# Side-chain substitutions in a minibinder against a DUF4332 domain protein

The target was a DUF4332 domain-containing protein from Candidatus Omnitrophica bacterium 4484_70.2.

Target sequence: MIDPGLNFFIKELVHYLKVEKVKELIEKDLDLVEYVKSKYGVWMGIVMGFLAGKPHLLQQLKNITTSDLLKMIKETRPDIYKVLETDKGKKWIEKQDLSKFFQF

Starting binder sequence: QNKEKIKVSFKVLSKNKAVFEYEDDGVRIRVVFDLKEKLIKYYEKGKFKVEMKKEDVGEESFEFLVNILKFKGVDEKKAKEIVKKMKEFLKQ

The predicted pose of the binder on its target:
Amino acid sequence: MIDPGLNFFIKELVHYLKVEKVKELIEKDLDLVEYVKSKYGVWMGIVMGFLAGKPHLLQQLKNITTSDLLKMIKETRPDIYKVLETDKGKKWIEKQDLSKFFQF
Amino acid sequence: QNKEKIKVSFKVLSKNKAVFEYEDDGVRIRVVFDLKEKLIKYYEKGKFKVEMKKEDVGEESFEFLVNILKFKGVDEKKAKEIVKKMKEFLKQ
């Protein structure tokens, strides 16, 4: 089970995604993590700094699977989840690597 | 949660510079807002880690910060006040 704090942070990030932006990222084959880091920038640094002080949370974030991410997306933003169910969307989401949040 | 153990502040140093500071469990975070350079710089434990342009800050970023602070145990009124001051400083 994912730590509630980590689950909260991921769902907050997903909550603010716009469907049209996700469609664009999929169409252009652009990296989700890099987009989120550029959108939140320094604020993402704050979150990752807090996680860096708690090693078990860092390990959980590194181990989040595509299935875990899709479940969180379905629970938070079913409209985005629908876009990800396409063949192209499935291939795109499988490329995403959440551990890249630790790479500033 | 004991908000007295979490140190958070937003201090305006000059008309062009302000600093957000946050400390929890020995991890000290400092964010420097520079209106002259139009940059926001993040430091962790005194080391520069990342920056962003002032123009790239959206309303979602402020809402996200309020929610992060609340999750870490900062009183909601205090979190909203700090972020409000930050938004007002960045509007200049």

All structures and binding effects described here were computed, and none was measured.

1. The paired substitutions Y42F and L65R were predicted to be damaging, and the starting design remained the parent. Binder Tyr42 had lain against target Val42, Gly45 and Ile46, hydrogen-bonding to the Gly45 backbone, while binder Leu65 had touched target Trp43. The mutant could not be placed reliably on the target, and this result alone did not apportion the blame.

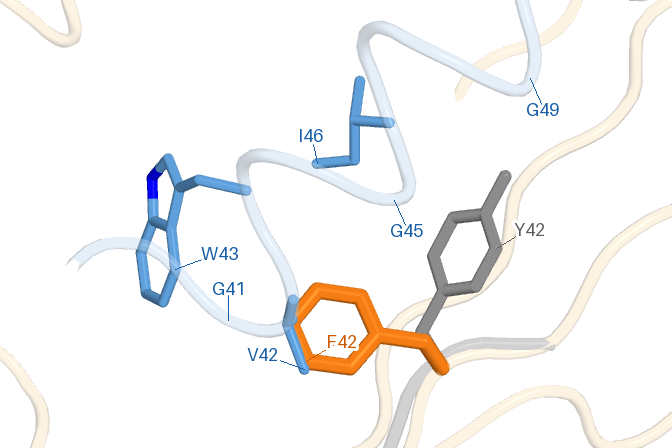
Y42F near target Val42, Gly45 and Ile46, with the mutant overlaid on the parent's pose, the old side chain gray, the new one orange and target residues blue. The close-ups each come from a single predicted structure, whose polar contacts are dashed; the text goes by what most predictions agree on, which may be fewer bonds.

2. On its own, L65R was also predicted to be damaging. It put a long, charged side chain in the binder's first helix, where leucine had offered a nonpolar surface to target Trp43. The binding mode became uncertain, suggesting that this parent accommodated the extra charge poorly.

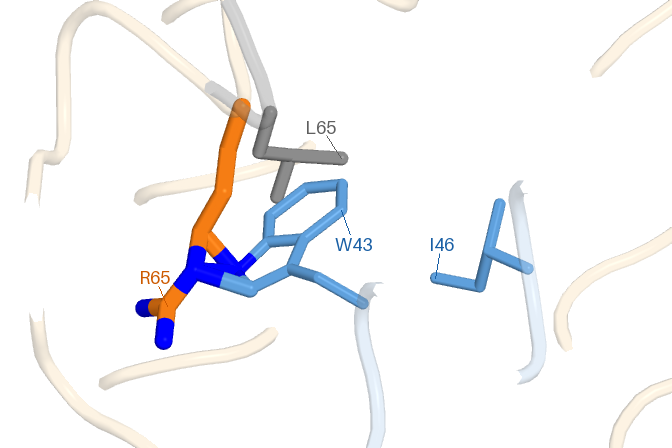
L65R beside target Trp43 and Ile46.

3. G26K was predicted to be tolerated, with no clear gain, and was not kept. Binder Gly26, in a loop, had made no consistent contact, and the lysine only grazed target Gly53. The close approach of binder Lys72 to the like-charged target Lys54 also disappeared, without evident benefit.

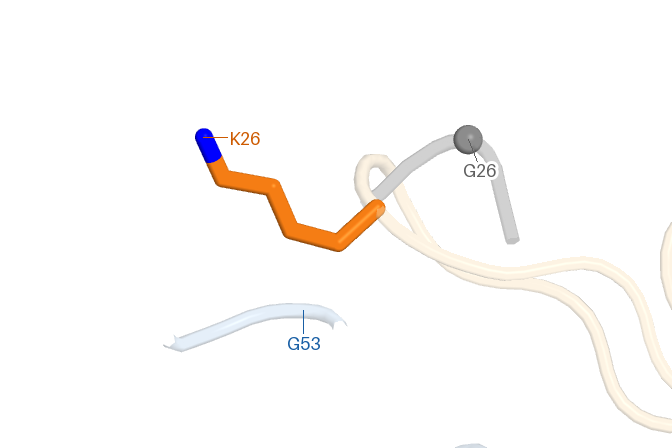
G26K near target Gly53.

4. The prediction for Y42F alone was damaging. Removing the hydroxyl from this residue in the binder's fourth strand ruled out its hydrogen bond to the target's Gly45 backbone, and no dependable model of the complex emerged. The starting design may have needed that bond to hold its position.

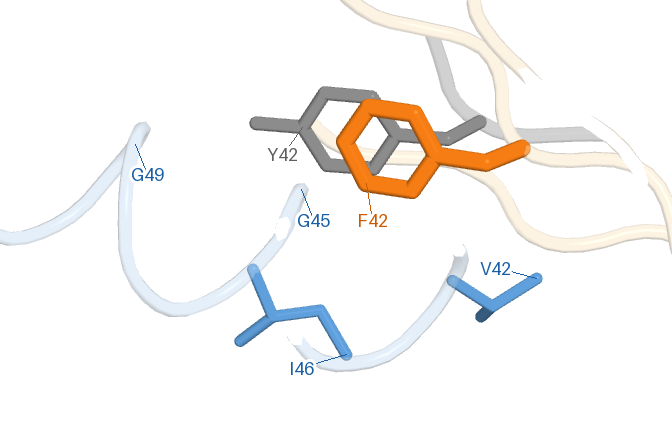
Y42F with target Val42, Gly45, Ile46 and Gly49.

5. Together, L65R and K72M were predicted to be highly advantageous, and this mutant became the parent. Binder Lys72 had rested on target Phe50 with its charge close to target Lys54. Methionine reached both Ile46 and Phe50 and carried no charge, which plausibly suited this hydrophobic patch better. Binder Arg65 lay against target Trp43, now joined by binder Ile68 and Leu69, although binder Tyr42 lost touch with target Val42. Comparison with mutant 2 pointed to K72M as the source of the gain, at least with Arg65 present.

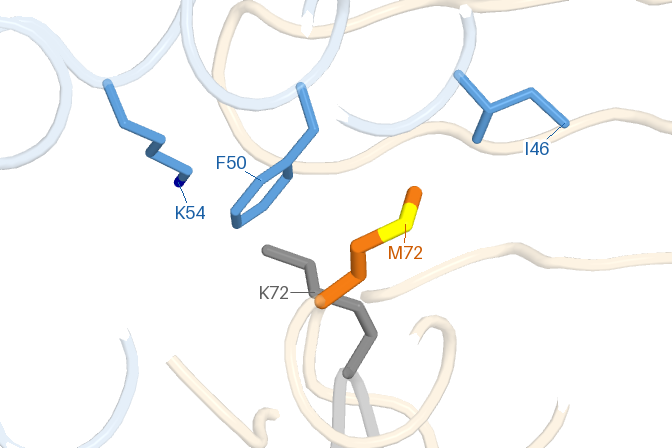
K72M with target Ile46, Phe50 and Lys54.

6. R65F was predicted to be damaging. The phenylalanine, in the binder's first helix, kept the arginine's contact with target Trp43 and added Ile46. Elsewhere, however, binder Phe20, Val27 and Ile29 lost their respective contacts with target Ile46, Gly53 and Phe50. The rigid ring may have shifted the binder, improving the local fit at the expense of its strands.

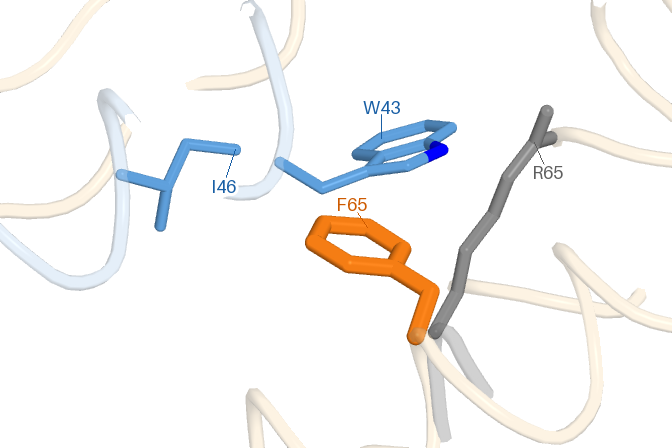
R65F beside target Trp43 and Ile46.

7. A severely damaging effect was predicted for F71L. In the parent, binder Phe71 extended from the first helix into a hydrophobic pocket formed by target Gly5, Leu6, Phe9, Phe50 and Leu51. With leucine, the binder's placement was unresolved. The smaller, branched side chain probably could neither fill the pocket nor match an aromatic ring's fit against the target's phenylalanines.

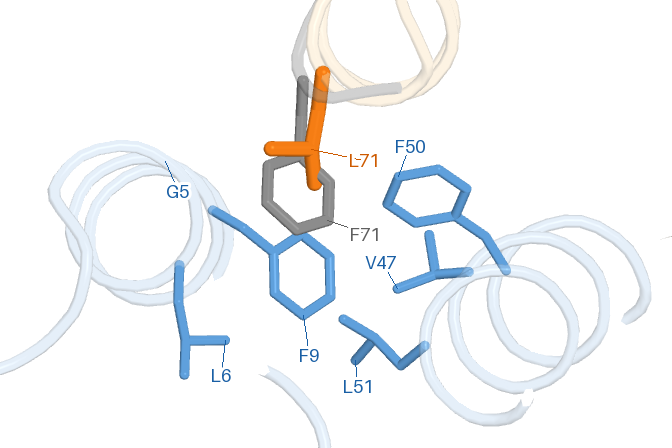
F71L among target Gly5, Leu6, Phe9, Val47, Phe50 and Leu51.

8. Y22Q was predicted to be strongly damaging. Tyr22, on the binder's second strand, had leaned on target Phe50, whereas glutamine hydrogen-bonded to the backbone of target Ile46. Binder Asp25 gained a salt bridge with target Lys54, but binder Ile29 withdrew from target Gly49 and Phe50, and Val27 from Gly53. The new polar interactions apparently could not repay the loss of aromatic and neighboring nonpolar contact.

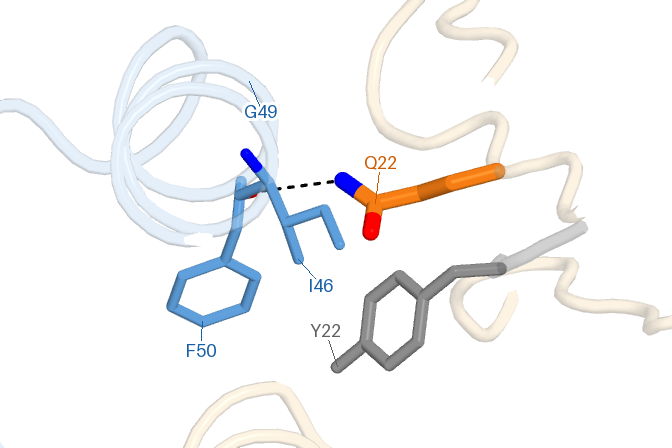
Y22Q with target Ile46, Gly49 and Phe50.

9. For I29Y, the predicted effect was severely damaging. Ile29, on the binder's third strand, had fitted against target Ile46, Gly49 and Phe50. Tyrosine retained only Gly49, to whose backbone it hydrogen-bonded, while binder Tyr42 lost its bond to target Gly45. Glycines leave a shallow surface on a helix that permits close approach, and the larger ring probably held the binder's sheet away from it.

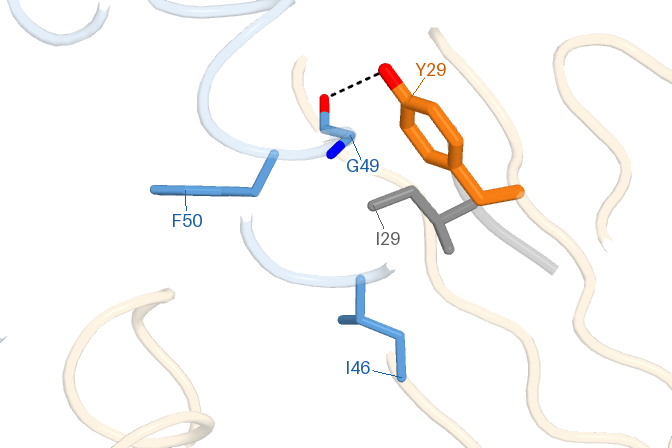
I29Y against target Ile46, Gly49 and Phe50.

10. Y42F, made in the parent carrying Arg65 and Met72, was predicted to be advantageous and was retained. Here binder Tyr42 had touched only target Gly45, hydrogen-bonding to its backbone. Phenylalanine gave up that bond but contacted target Val42, Gly45 and Ile46. Binder Phe33 also reached target Val42, and binder Val57 formed a backbone hydrogen bond with it. The contrast with mutant 4 suggested that, once the helix was better anchored, closer nonpolar contact was worth more than the hydroxyl.

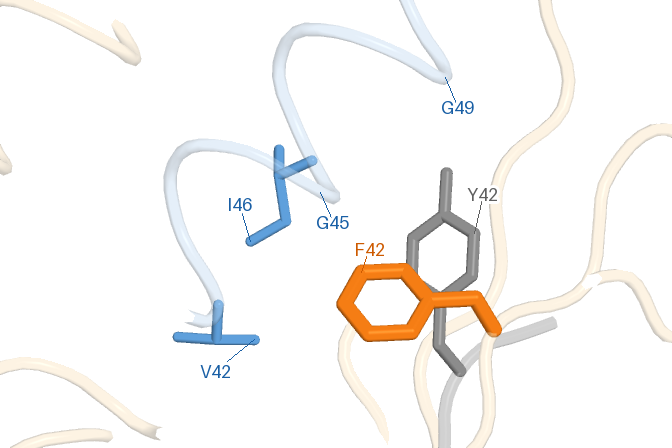
Y42F with target Val42, Gly45, Ile46 and Gly49.

11. F64W was predicted to be highly damaging. Phe64, in the binder's first helix, had occupied a site bounded by target Glu12, Leu13, Tyr16 and Tyr40, and the tryptophan mutant had no well-defined binding mode. Although still aromatic, the fused ring system was probably too bulky for a space that fitted a phenyl group.

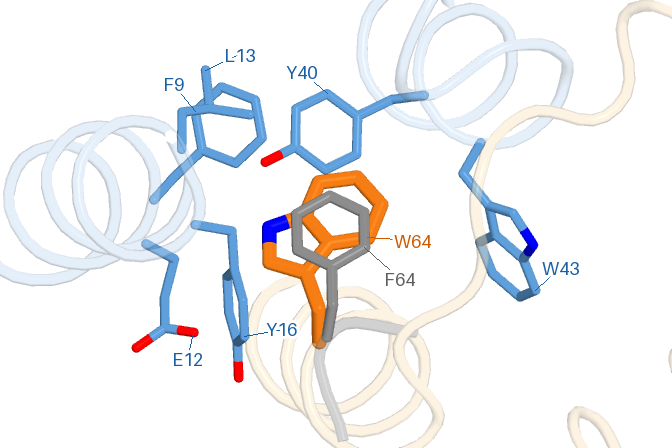
F64W among target Phe9, Glu12, Leu13, Tyr16, Tyr40 and Trp43.

12. The substitution K45N was predicted to be strongly damaging. Neither lysine nor asparagine at this binder loop position touched the target consistently. Elsewhere, binder Asp25 lost its backbone hydrogen bond to target Lys54, binder Val27 left target Phe50, and binder Glu60 lost its salt bridge with target Lys39. The contacts did not explain how the substitution caused these changes.

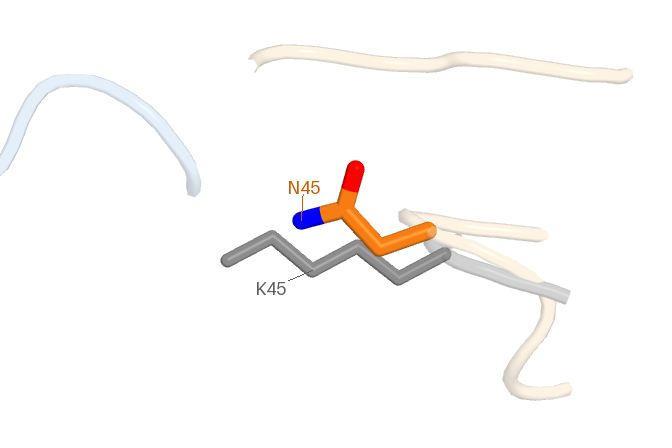
K45N, with no target residue near enough to be drawn.

13. An advantageous effect was predicted for S61V, and the mutant became the parent. Ser61, in the loop before the binder's first helix, had only brushed target Tyr16, whereas valine settled against it, probably because its methyl groups better suited the aromatic ring. The loop's other contacts also shifted. Binder Glu59 replaced Glu60 as the salt-bridge partner of target Lys39 and formed a backbone hydrogen bond with it, while binder Asp56 lost one with target Val42.

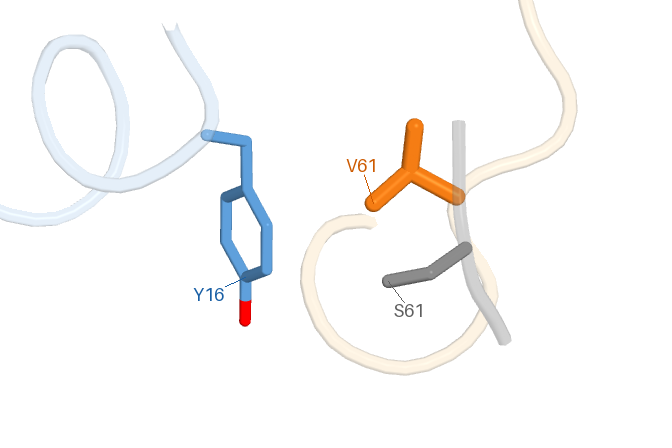
S61V beside target Tyr16.

14. F64I was predicted to be severely damaging. With isoleucine in place of the binder ring that had met target Glu12, Leu13, Tyr16 and Tyr40, the complex could not be modelled with confidence. Taken with mutant 11, this implied that hydrophobicity was insufficient and that the site favored the size and flat shape of phenylalanine.

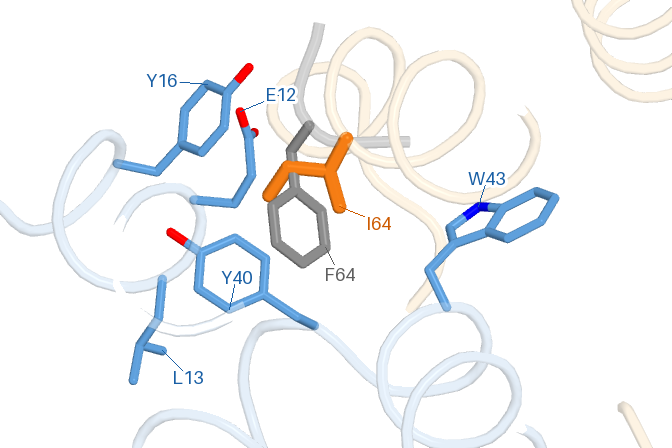
F64I among target Glu12, Leu13, Tyr16, Tyr40 and Trp43.

15. Shortening an acidic side chain in the binder's loop by E59D was predicted to be damaging. Glu59 had lain along target Lys39, forming both a salt bridge and a backbone hydrogen bond. Aspartate preserved only the backbone bond, and binder Glu63 also lost contact with target Tyr16. The charge was unchanged, so the missing methylene probably left the carboxylate short of its partner.

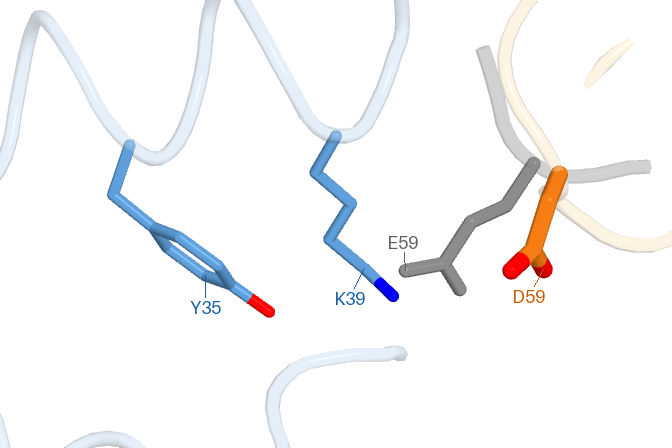
E59D near target Tyr35 and Lys39.

16. The prediction for I29E was highly damaging. Binder Ile29 had covered target Gly49 and Phe50 in this parent, and the glutamate mutant found no reliable position on the target. Burying a carboxylate against this uncharged surface would be costly. Together with mutant 9, the result argued for a compact, nonpolar residue here.

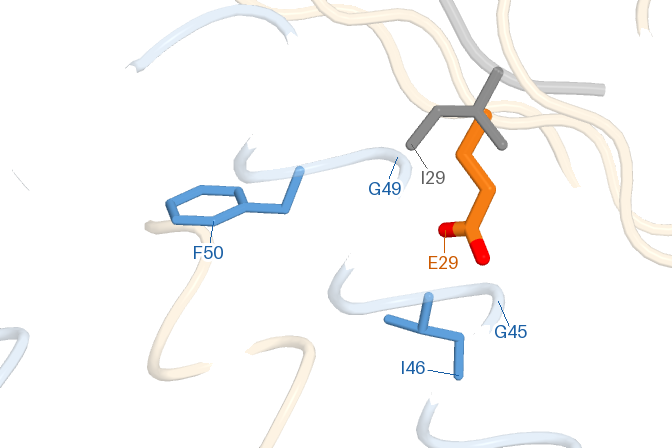
I29E with target Gly45, Ile46, Gly49 and Phe50.

17. Y22M was predicted to be strongly damaging. Replacing binder Tyr22 removed the ring that had met target Phe50, and the binding mode became uncertain. Since nonpolar methionine fared badly, as polar glutamine had in mutant 8, the position probably depended on a broad, rigid aromatic side chain.

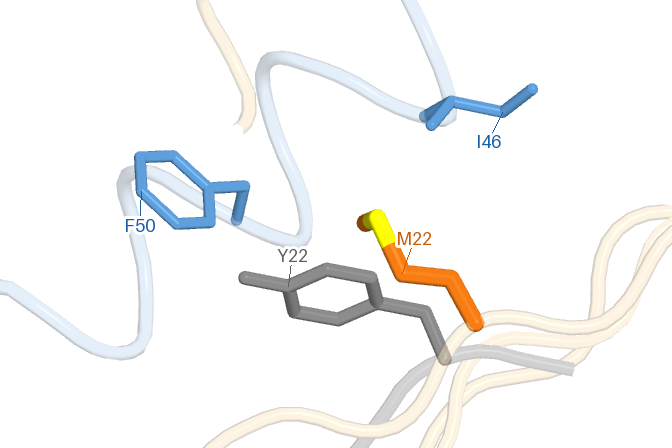
Y22M beside target Ile46 and Phe50.

The best design was mutant 13, which carried Y42F, S61V, L65R and K72M. It was predicted to be a large improvement on the starting design, and its interface was modelled with confidence.

Final binder sequence: QNKEKIKVSFKVLSKNKAVFEYEDDGVRIRVVFDLKEKLIKFYEKGKFKVEMKKEDVGEEVFEFRVNILKFMGVDEKKAKEIVKKMKEFLKQ

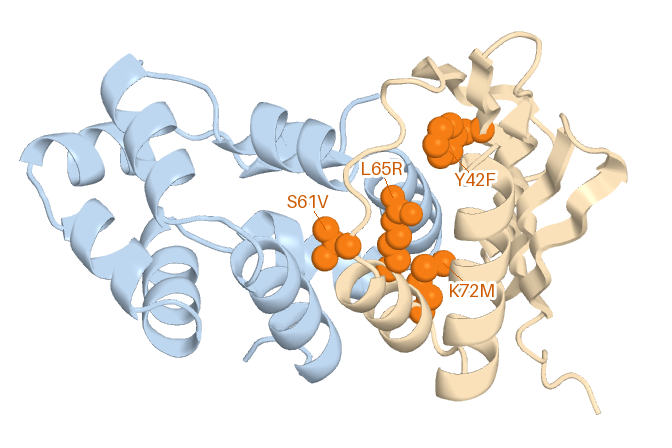
The final complex, with the target pale blue, the binder pale orange and the side chains that differ from the starting design shown as orange spheres.

The predictions favored a binder that covered the target's hydrophobic helical surface with closely fitted side chains. Its first helix supplied Phe71 for the pocket around target Phe9, Phe50 and Leu51, and Phe64 for the site between target Leu13, Tyr16 and Tyr40. Uncharged Met72 suited target Ile46 and Phe50 better than lysine did. Binder Arg65, Ile68 and Leu69 surrounded target Trp43, where arginine was preferred to phenylalanine once Met72 was present.

On the binder's sheet, the predictions favored aromatic Tyr22 against target Phe50 and compact, nonpolar Ile29 over target Gly49 and Phe50. Binder Phe42 suited target Val42, Gly45 and Ile46, but only after the helix substitutions. In the loop before the first helix, the preferred residues were a small hydrophobic Val61 against target Tyr16 and Glu59, long enough to pair with target Lys39.

The predictions disfavored resizing either anchoring phenylalanine, removing the ring at binder position 22, placing bulk or charge at position 29, and shortening the acid at position 59. They also disfavored asparagine in place of binder Lys45, despite its lack of consistent target contact. New hydrogen bonds to the target's backbone did not compensate for lost hydrophobic fit.